# Mutating a minibinder against a Telluria group response regulator

The target is a response regulator from the Telluria group, possibly a single domain of it: METKSPWIAVVDDDAAICRALVRLLRSAGLSARAFPGGAAFLQAISEQHPCCVILDVHMPELTGLDVQARLATLAPEMGVILISGHPKPQEQFRALHQLPLAYLQKPVNDQLLLDAIAQVYPQGLLS

The starting minibinder: PSAAERRRAEIQFELVLQMFEDFVAHRGEFSPAERREQAGVYRETLDRLHRRAFGGPLPEEIEAQLRLLD

Here is the predicted structure of the unmutated complex.
Amino acid sequence: METKSPWIAVVDDDAAICRALVRLLRSAGLSARAFPGGAAFLQAISEQHPCCVILDVHMPELTGLDVQARLATLAPEMGVILISGHPKPQEQFRALHQLPLAYLQKPVNDQLLLDAIAQVYPQGLLS
Amino acid sequence: PSAAERRRAEIQFELVLQMFEDFVAHRGEFSPAERREQAGVYRETLDRLHRRAFGGPLPEEIEAQLRLLD
């Protein structure tokens, strides 16, 4: 089964952030789905991968860095955008091993996020 | 590399450089062994991205920052 169209995942345990980011992505013409945590996200992608995931670093149980590390094996072609309320050098160093598309500080700047997605999003879907 | 590949490498270089500068600023929080390990990874990554983006070796300014991590 061919994938239908590319889509963006948003993974954050803060539902308000998920709603805001999904709204932004949809207003830019992008298909988006939100997930309340890393485990729910990893379970959902077993059948169909998003082209890119926006991934909160600080989540309970399974951090965004834990998810990023698992994606390096499960879906190495998926673009990863990390977001953090308070980026820390040790966490940034850990993220370096699987170069993300961006590592953004909350509150997330709309244009920086869309620019990061444009690195991997198929041409023509951002028109 | 293509123009698109150079631009991507340039974006990646700027990202990693920002992380590196944060690391240098907080270097006192790391043991000497940790500083050496992380500096090695940063140097290799920055050098690779810089060569891909710009075709040349790391600027002396960045080399000087790497020396702070001895």

Every structure and outcome described here is a computed prediction, and none comes from a measurement.

## 1. Position 38

What happens when the binder takes p.Gln38Pro in its second helix?

The variant ranks worse than the starting design, which stays as the baseline, the best design so far. Proline still lies against target Phe93, as glutamine does, but nearby contacts rearrange: binder Tyr42 loses Phe93, binder Glu37 gains it, and binder Val41 reaches target Leu96. Proline cannot donate a backbone hydrogen bond, so it may distort this helix.

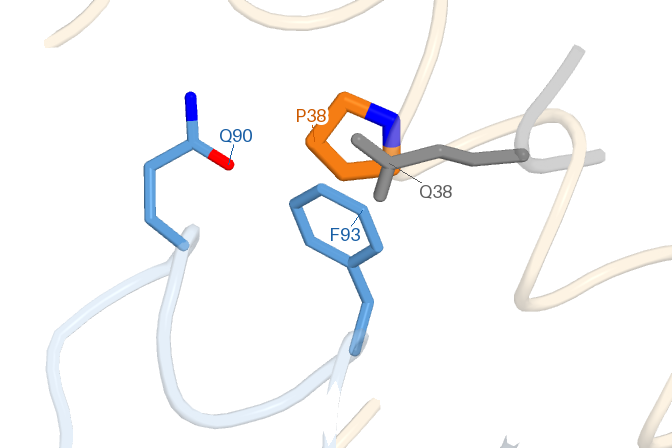
Binder mutation p.Gln38Pro, with the old side chain in gray, the new one in orange, and target Gln90 and Phe93 in blue. The close-ups each come from a single predicted structure, whose polar contacts are dashed; only those that persist from model to model count as bonds in the text.

## 2. Positions 22 and 45

How does the binder fare with p.Asp22Thr in its first helix and p.Thr45Ile in its second?

Together they are predicted to boost binding, and both enter the baseline. Residue 22 only grazes target Pro89 and Gln92, before and after. Residue 45 trades a marginal contact with target Leu99 for packing against Leu96. Isoleucine is a plausible nonpolar partner for that leucine, but removing the charge at 22 could also matter, so neither mutation can be credited alone.

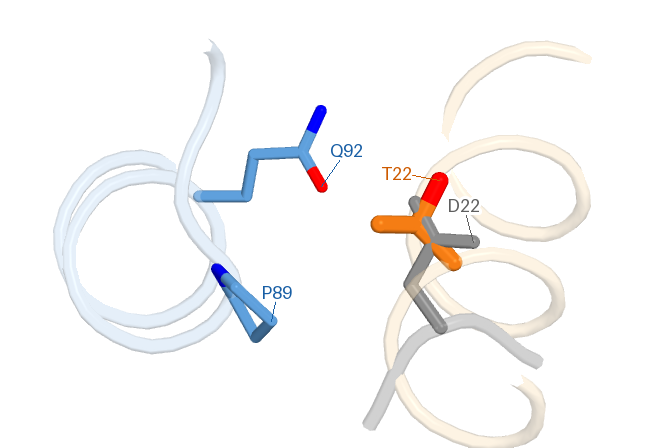
Binder mutation p.Asp22Thr beside target Pro89 and Gln92.

## 3. Position 42

What does a larger aromatic ring, p.Tyr42Trp, do in the binder's second helix?

It is predicted to diminish binding sharply and is dropped. Tryptophan meets the same target residues as tyrosine, Phe93 and Leu96, so the contacts do not explain the loss. The bulkier ring may simply fit less comfortably.

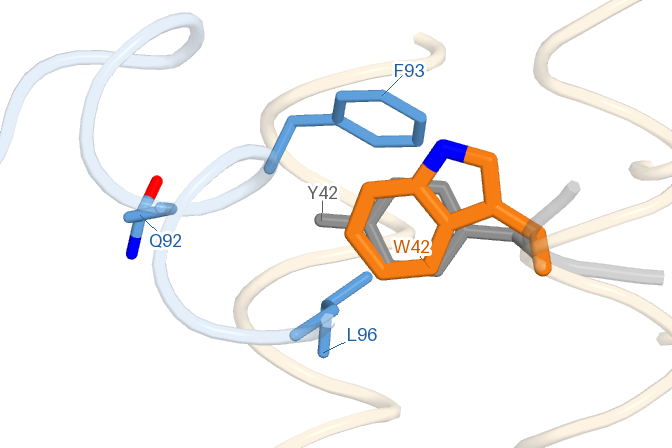
Binder mutation p.Tyr42Trp with target Gln92, Phe93 and Leu96.

## 4. Position 34

What comes of shortening an acidic side chain in the binder's second helix with p.Glu34Asp?

The ranking is essentially unchanged, and the baseline keeps Glu34. Neither residue holds a lasting contact with the target, which probably makes this charge-preserving swap easy to tolerate.

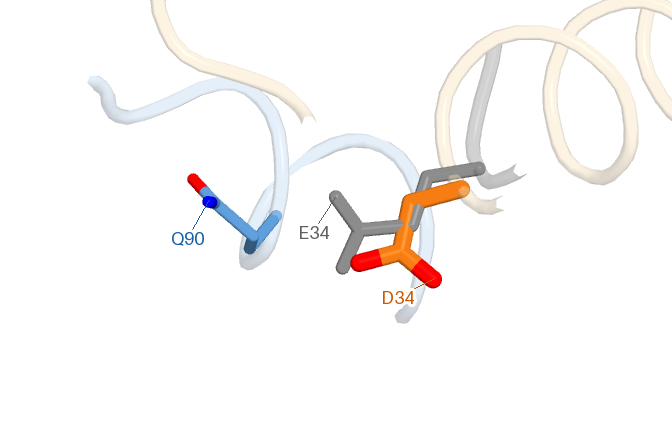
Binder mutation p.Glu34Asp, shown with target Gln90.

## 5. Position 11

How does p.Ile11Met, in the binder's first helix, affect the design?

Predicted binding stays about level, so Ile11 remains. Flexible methionine rests against target Gln119 just as branched isoleucine does, suggesting that this contact does not demand an exact shape.

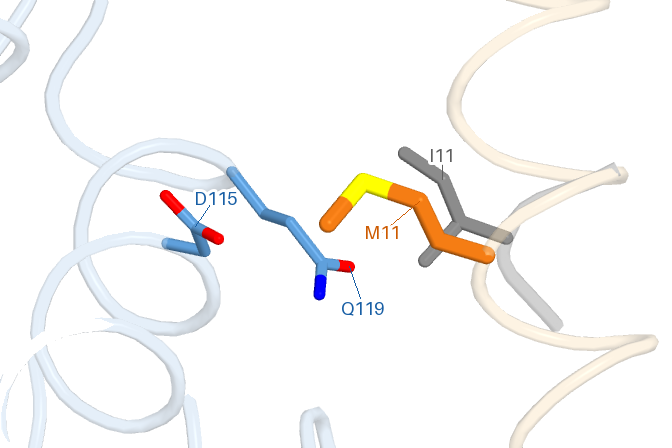
Binder mutation p.Ile11Met with target Asp115 and Gln119.

## 6. Position 11

What about p.Ile11Leu at the same binder position?

This variant ranks about the same as the baseline and is not adopted. Leucine moves the side chain's branch point but keeps the contact with target Gln119. Nonpolar residues of this size appear interchangeable here.

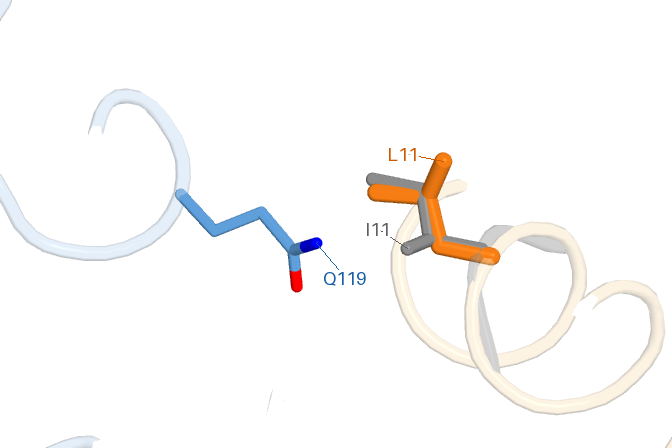
Binder mutation p.Ile11Leu next to target Gln119.

## 7. Positions 30 and 42

What follows from pairing p.Phe30Ile, in the loop between the binder's first two helices, with p.Tyr42Phe?

The pair is predicted to bind worse, and neither mutation is kept. Phe30 lies against target Pro89 and Gln90, whereas isoleucine only brushes Gln90. Residue 42 gives up its hydroxyl but still touches target Phe93 and Leu96. The lost loop packing is a plausible cause, though a role for the hydroxyl cannot be excluded.

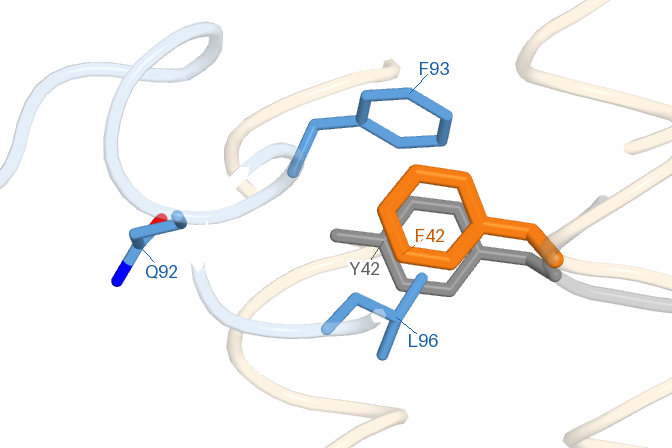
Binder mutation p.Tyr42Phe with target Gln92, Phe93 and Leu96.

## 8. Position 19

What is the effect of p.Met19Phe in the binder's first helix?

The variant is predicted to bind far better and becomes the baseline. Methionine contacts target Gln92, Leu96, Pro100 and Tyr103; phenylalanine exchanges Pro100 for Ala95 and keeps the rest. Its rigid, nonpolar ring probably fills the space between the target's helix and strand more snugly.

Neighboring residues gain contacts too. Binder Val16 now meets target Leu99, binder Thr22 settles against target Pro89, and binder Gln18 forms a hydrogen bond to the backbone of target Tyr103. This suggests that the whole helix seats better.

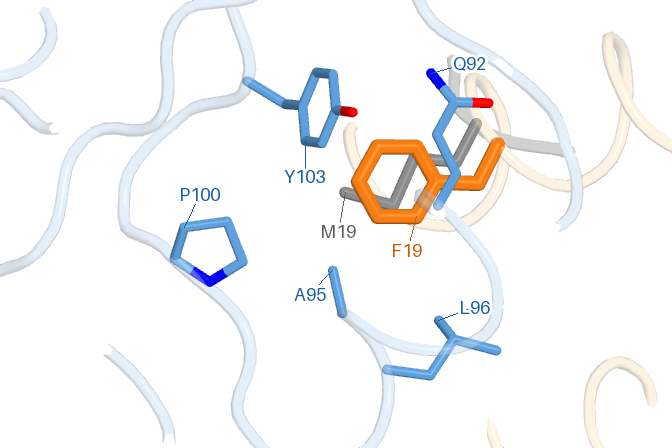
Binder mutation p.Met19Phe among target Gln92, Ala95, Leu96, Pro100 and Tyr103.

## 9. Position 19

How does the binder respond to a negative charge there, p.Phe19Glu?

It ranks worse, and Phe19 stays. The binder is modelled in a different pose, with Glu19 against target Lys106, Pro107 and Val108 and hydrogen-bonded to the Val108 backbone. Burying a carboxylate in the largely nonpolar site around target Ala95 and Leu96 would be costly, which may explain the move.

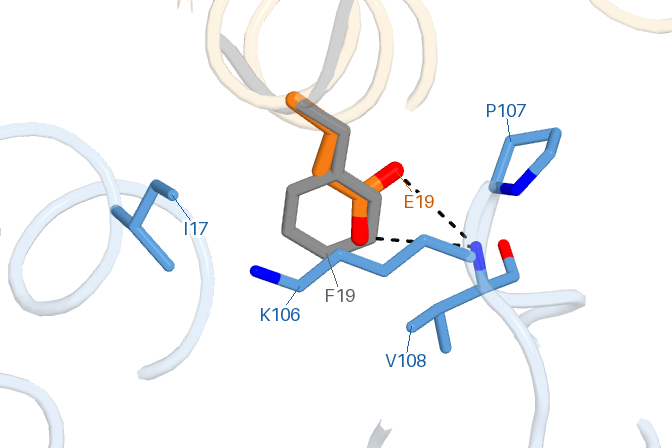
Binder mutation p.Phe19Glu, with the old binder laid onto the new pose, near target Ile17, Lys106, Pro107 and Val108.

## 10. Position 41

What does an extra carbon, from p.Val41Leu, do in the binder's second helix?

Predicted binding falls steeply, so the baseline retains Val41. Both side chains touch target Phe93, leaving no evident explanation in the contacts. Leucine's longer reach might crowd that ring.

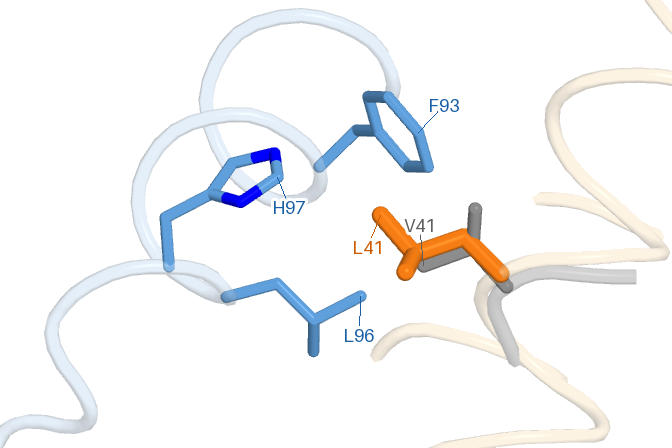
Binder mutation p.Val41Leu with target Phe93, Leu96 and His97.

## 11. Positions 11 and 19

How do p.Ile11Tyr and p.Phe19His perform together in the binder's first helix?

They rank far worse and are discarded. In the baseline, Ile11 meets target Gln119 and Phe19 sits among target Gln92, Ala95, Leu96 and Tyr103, but the variant cannot be placed reliably on the target. The smaller, more polar histidine may be a poor substitute for phenylalanine, although Tyr11 could share the blame.

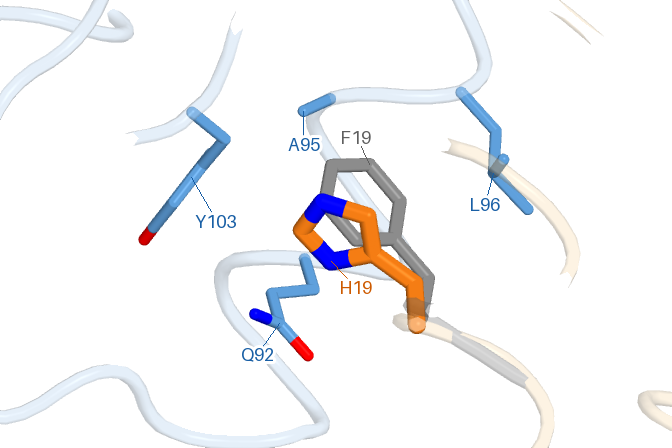
Binder mutation p.Phe19His, laid onto the earlier design's pose, with target Gln92, Ala95, Leu96 and Tyr103.

## 12. Position 19

What happens with binder mutation p.Phe19Asn alone?

It is predicted to diminish binding greatly, and the baseline stands. The binder's position becomes too uncertain to assign contacts to asparagine. A short, polar amide presumably cannot replace the ring's packing against target Ala95, Leu96 and Tyr103, which points to Phe19 as an anchor.

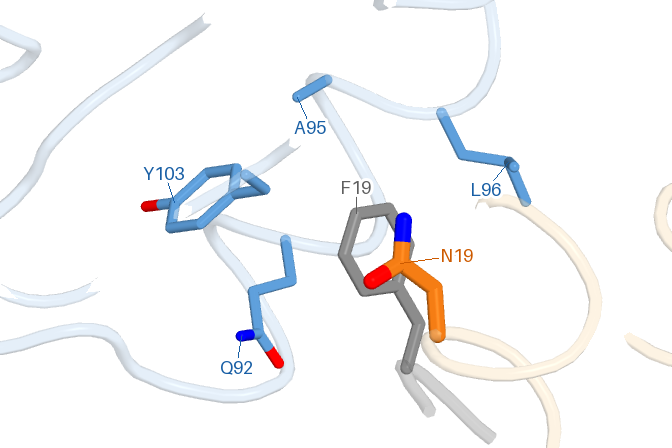
Binder mutation p.Phe19Asn with target Gln92, Ala95, Leu96 and Tyr103.

## 13. Positions 11 and 19

Where does a binder carrying p.Ile11Val and p.Phe19Tyr rank?

It ranks far worse than the baseline, so neither mutation carries forward. No dependable pose emerges to show what becomes of the contacts at target Gln119 or around Leu96. Tyrosine adds only a hydroxyl to phenylalanine, but a snug site may offer it neither room nor a hydrogen-bond partner. The valine's contribution cannot be separated out.

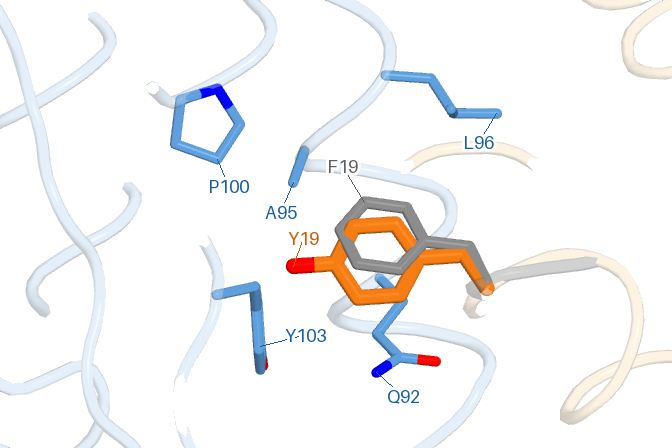
Binder mutation p.Phe19Tyr, laid onto the earlier design's pose, with target Gln92, Ala95, Leu96, Pro100 and Tyr103.

## 14. Position 23

What does adding a hydroxyl through p.Phe23Tyr do in the binder's first helix?

The variant is predicted to bind much worse and is set aside. Phe23 only skims target Pro89, and tyrosine makes no consistent target contact. Yet the pose shifts: binder Gln18 loses its hydrogen bond to the target Tyr103 backbone, and binder Thr22 no longer packs against Pro89. Phe23 may therefore support the interface indirectly, by holding the binder in shape.

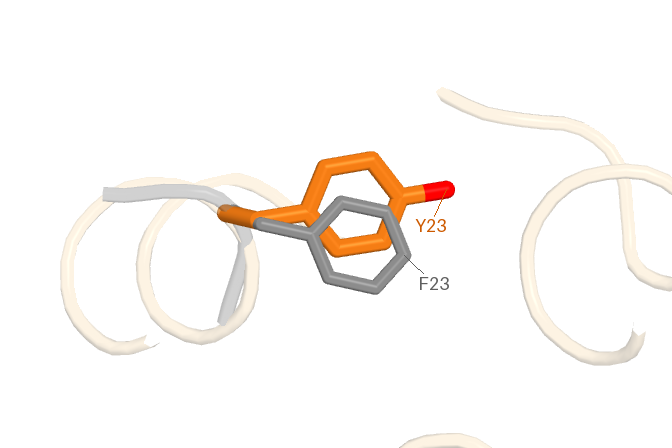
Binder mutation p.Phe23Tyr, with the old binder laid onto the new pose and no target residue near enough to draw.

## 15. Position 22

How does p.Thr22Asn, in the binder's first helix, compare with the baseline?

It is predicted to bind better and is carried forward. Asparagine keeps threonine's contact with target Pro89 and adds hydrogen bonds to target Gln92 and the backbone of target Pro87. Its amide reaches farther than threonine's hydroxyl and can both donate and accept hydrogen bonds. These gains seem to outweigh the loss of a hydrogen bond between binder Gln38 and target Gln90.

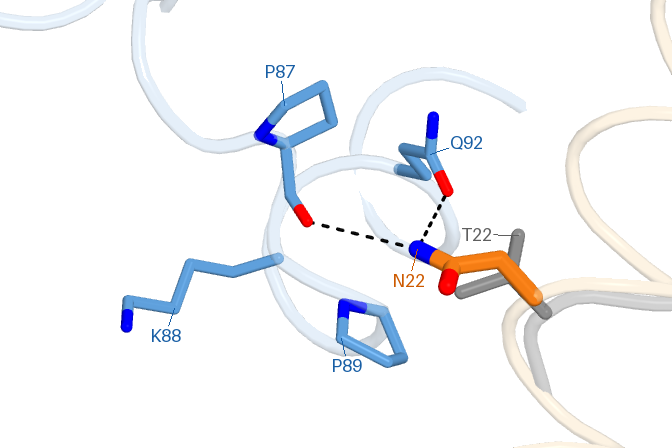
Binder mutation p.Thr22Asn with target Pro87, Lys88, Pro89 and Gln92.

## 16. Position 38

What results from p.Gln38Ile in the binder's second helix?

The ranking hardly moves, and Gln38 is retained. Isoleucine leans on target Phe93 just as glutamine does. Taken with the proline variant, this suggests that a regular helix matters more here than side-chain polarity.

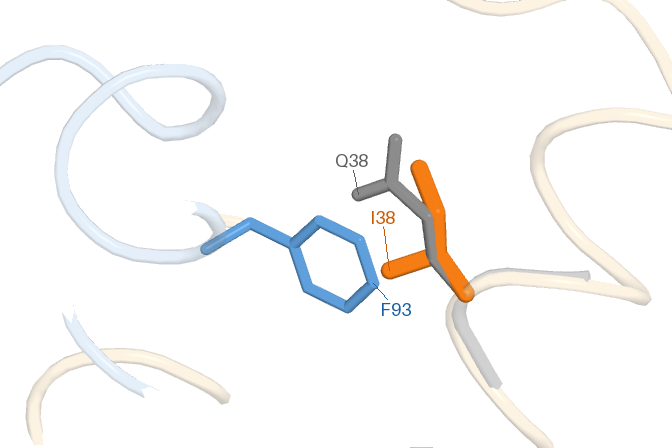
Binder mutation p.Gln38Ile beside target Phe93.

## Which design ranks best overall?

Variant 15 does, and it is predicted to bind far better than the starting design, with a confidently modelled interface. It differs from the start by p.Met19Phe, p.Asp22Asn (by way of threonine) and p.Thr45Ile.

Its sequence: PSAAERRRAEIQFELVLQFFENFVAHRGEFSPAERREQAGVYREILDRLHRRAFGGPLPEEIEAQLRLLD

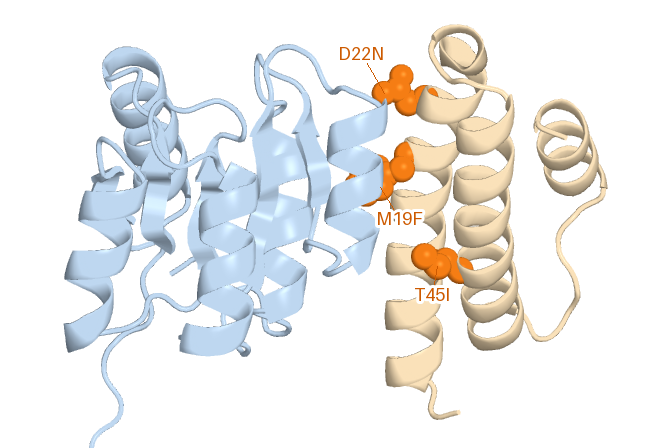
The whole final complex, with the target in pale blue, the binder in pale orange, and side chains that differ from the start as orange spheres.

## What does this target want from a binder?

The predictions favor nonpolar packing around the target helix bearing Phe93, Ala95 and Leu96, bordered by hydrogen bonds. On the binder's first helix, phenylalanine is the best residue tried at 19, bridging that target helix and target Tyr103. Binder Leu15 and Val16 extend the packing to target Pro100 and Leu99, while the amides of binder Gln18 and Asn22 bond to the target's backbone.

In the binder's loop, Phe30 covers target Pro89 and Gln90. On the second helix, compact Val41, aromatic Tyr42 and nonpolar Ile45 together cover target Phe93 and Leu96, though the evidence for Phe30 and Ile45 comes only from paired mutations. Binder positions 11, 34 and 38 allow some variation.

The predictions argue against proline at binder position 38, charged or polar residues at 19, and the larger side chains tried at 41 and 42. They also favor keeping binder Phe23 over tyrosine, even though it hardly reaches the target.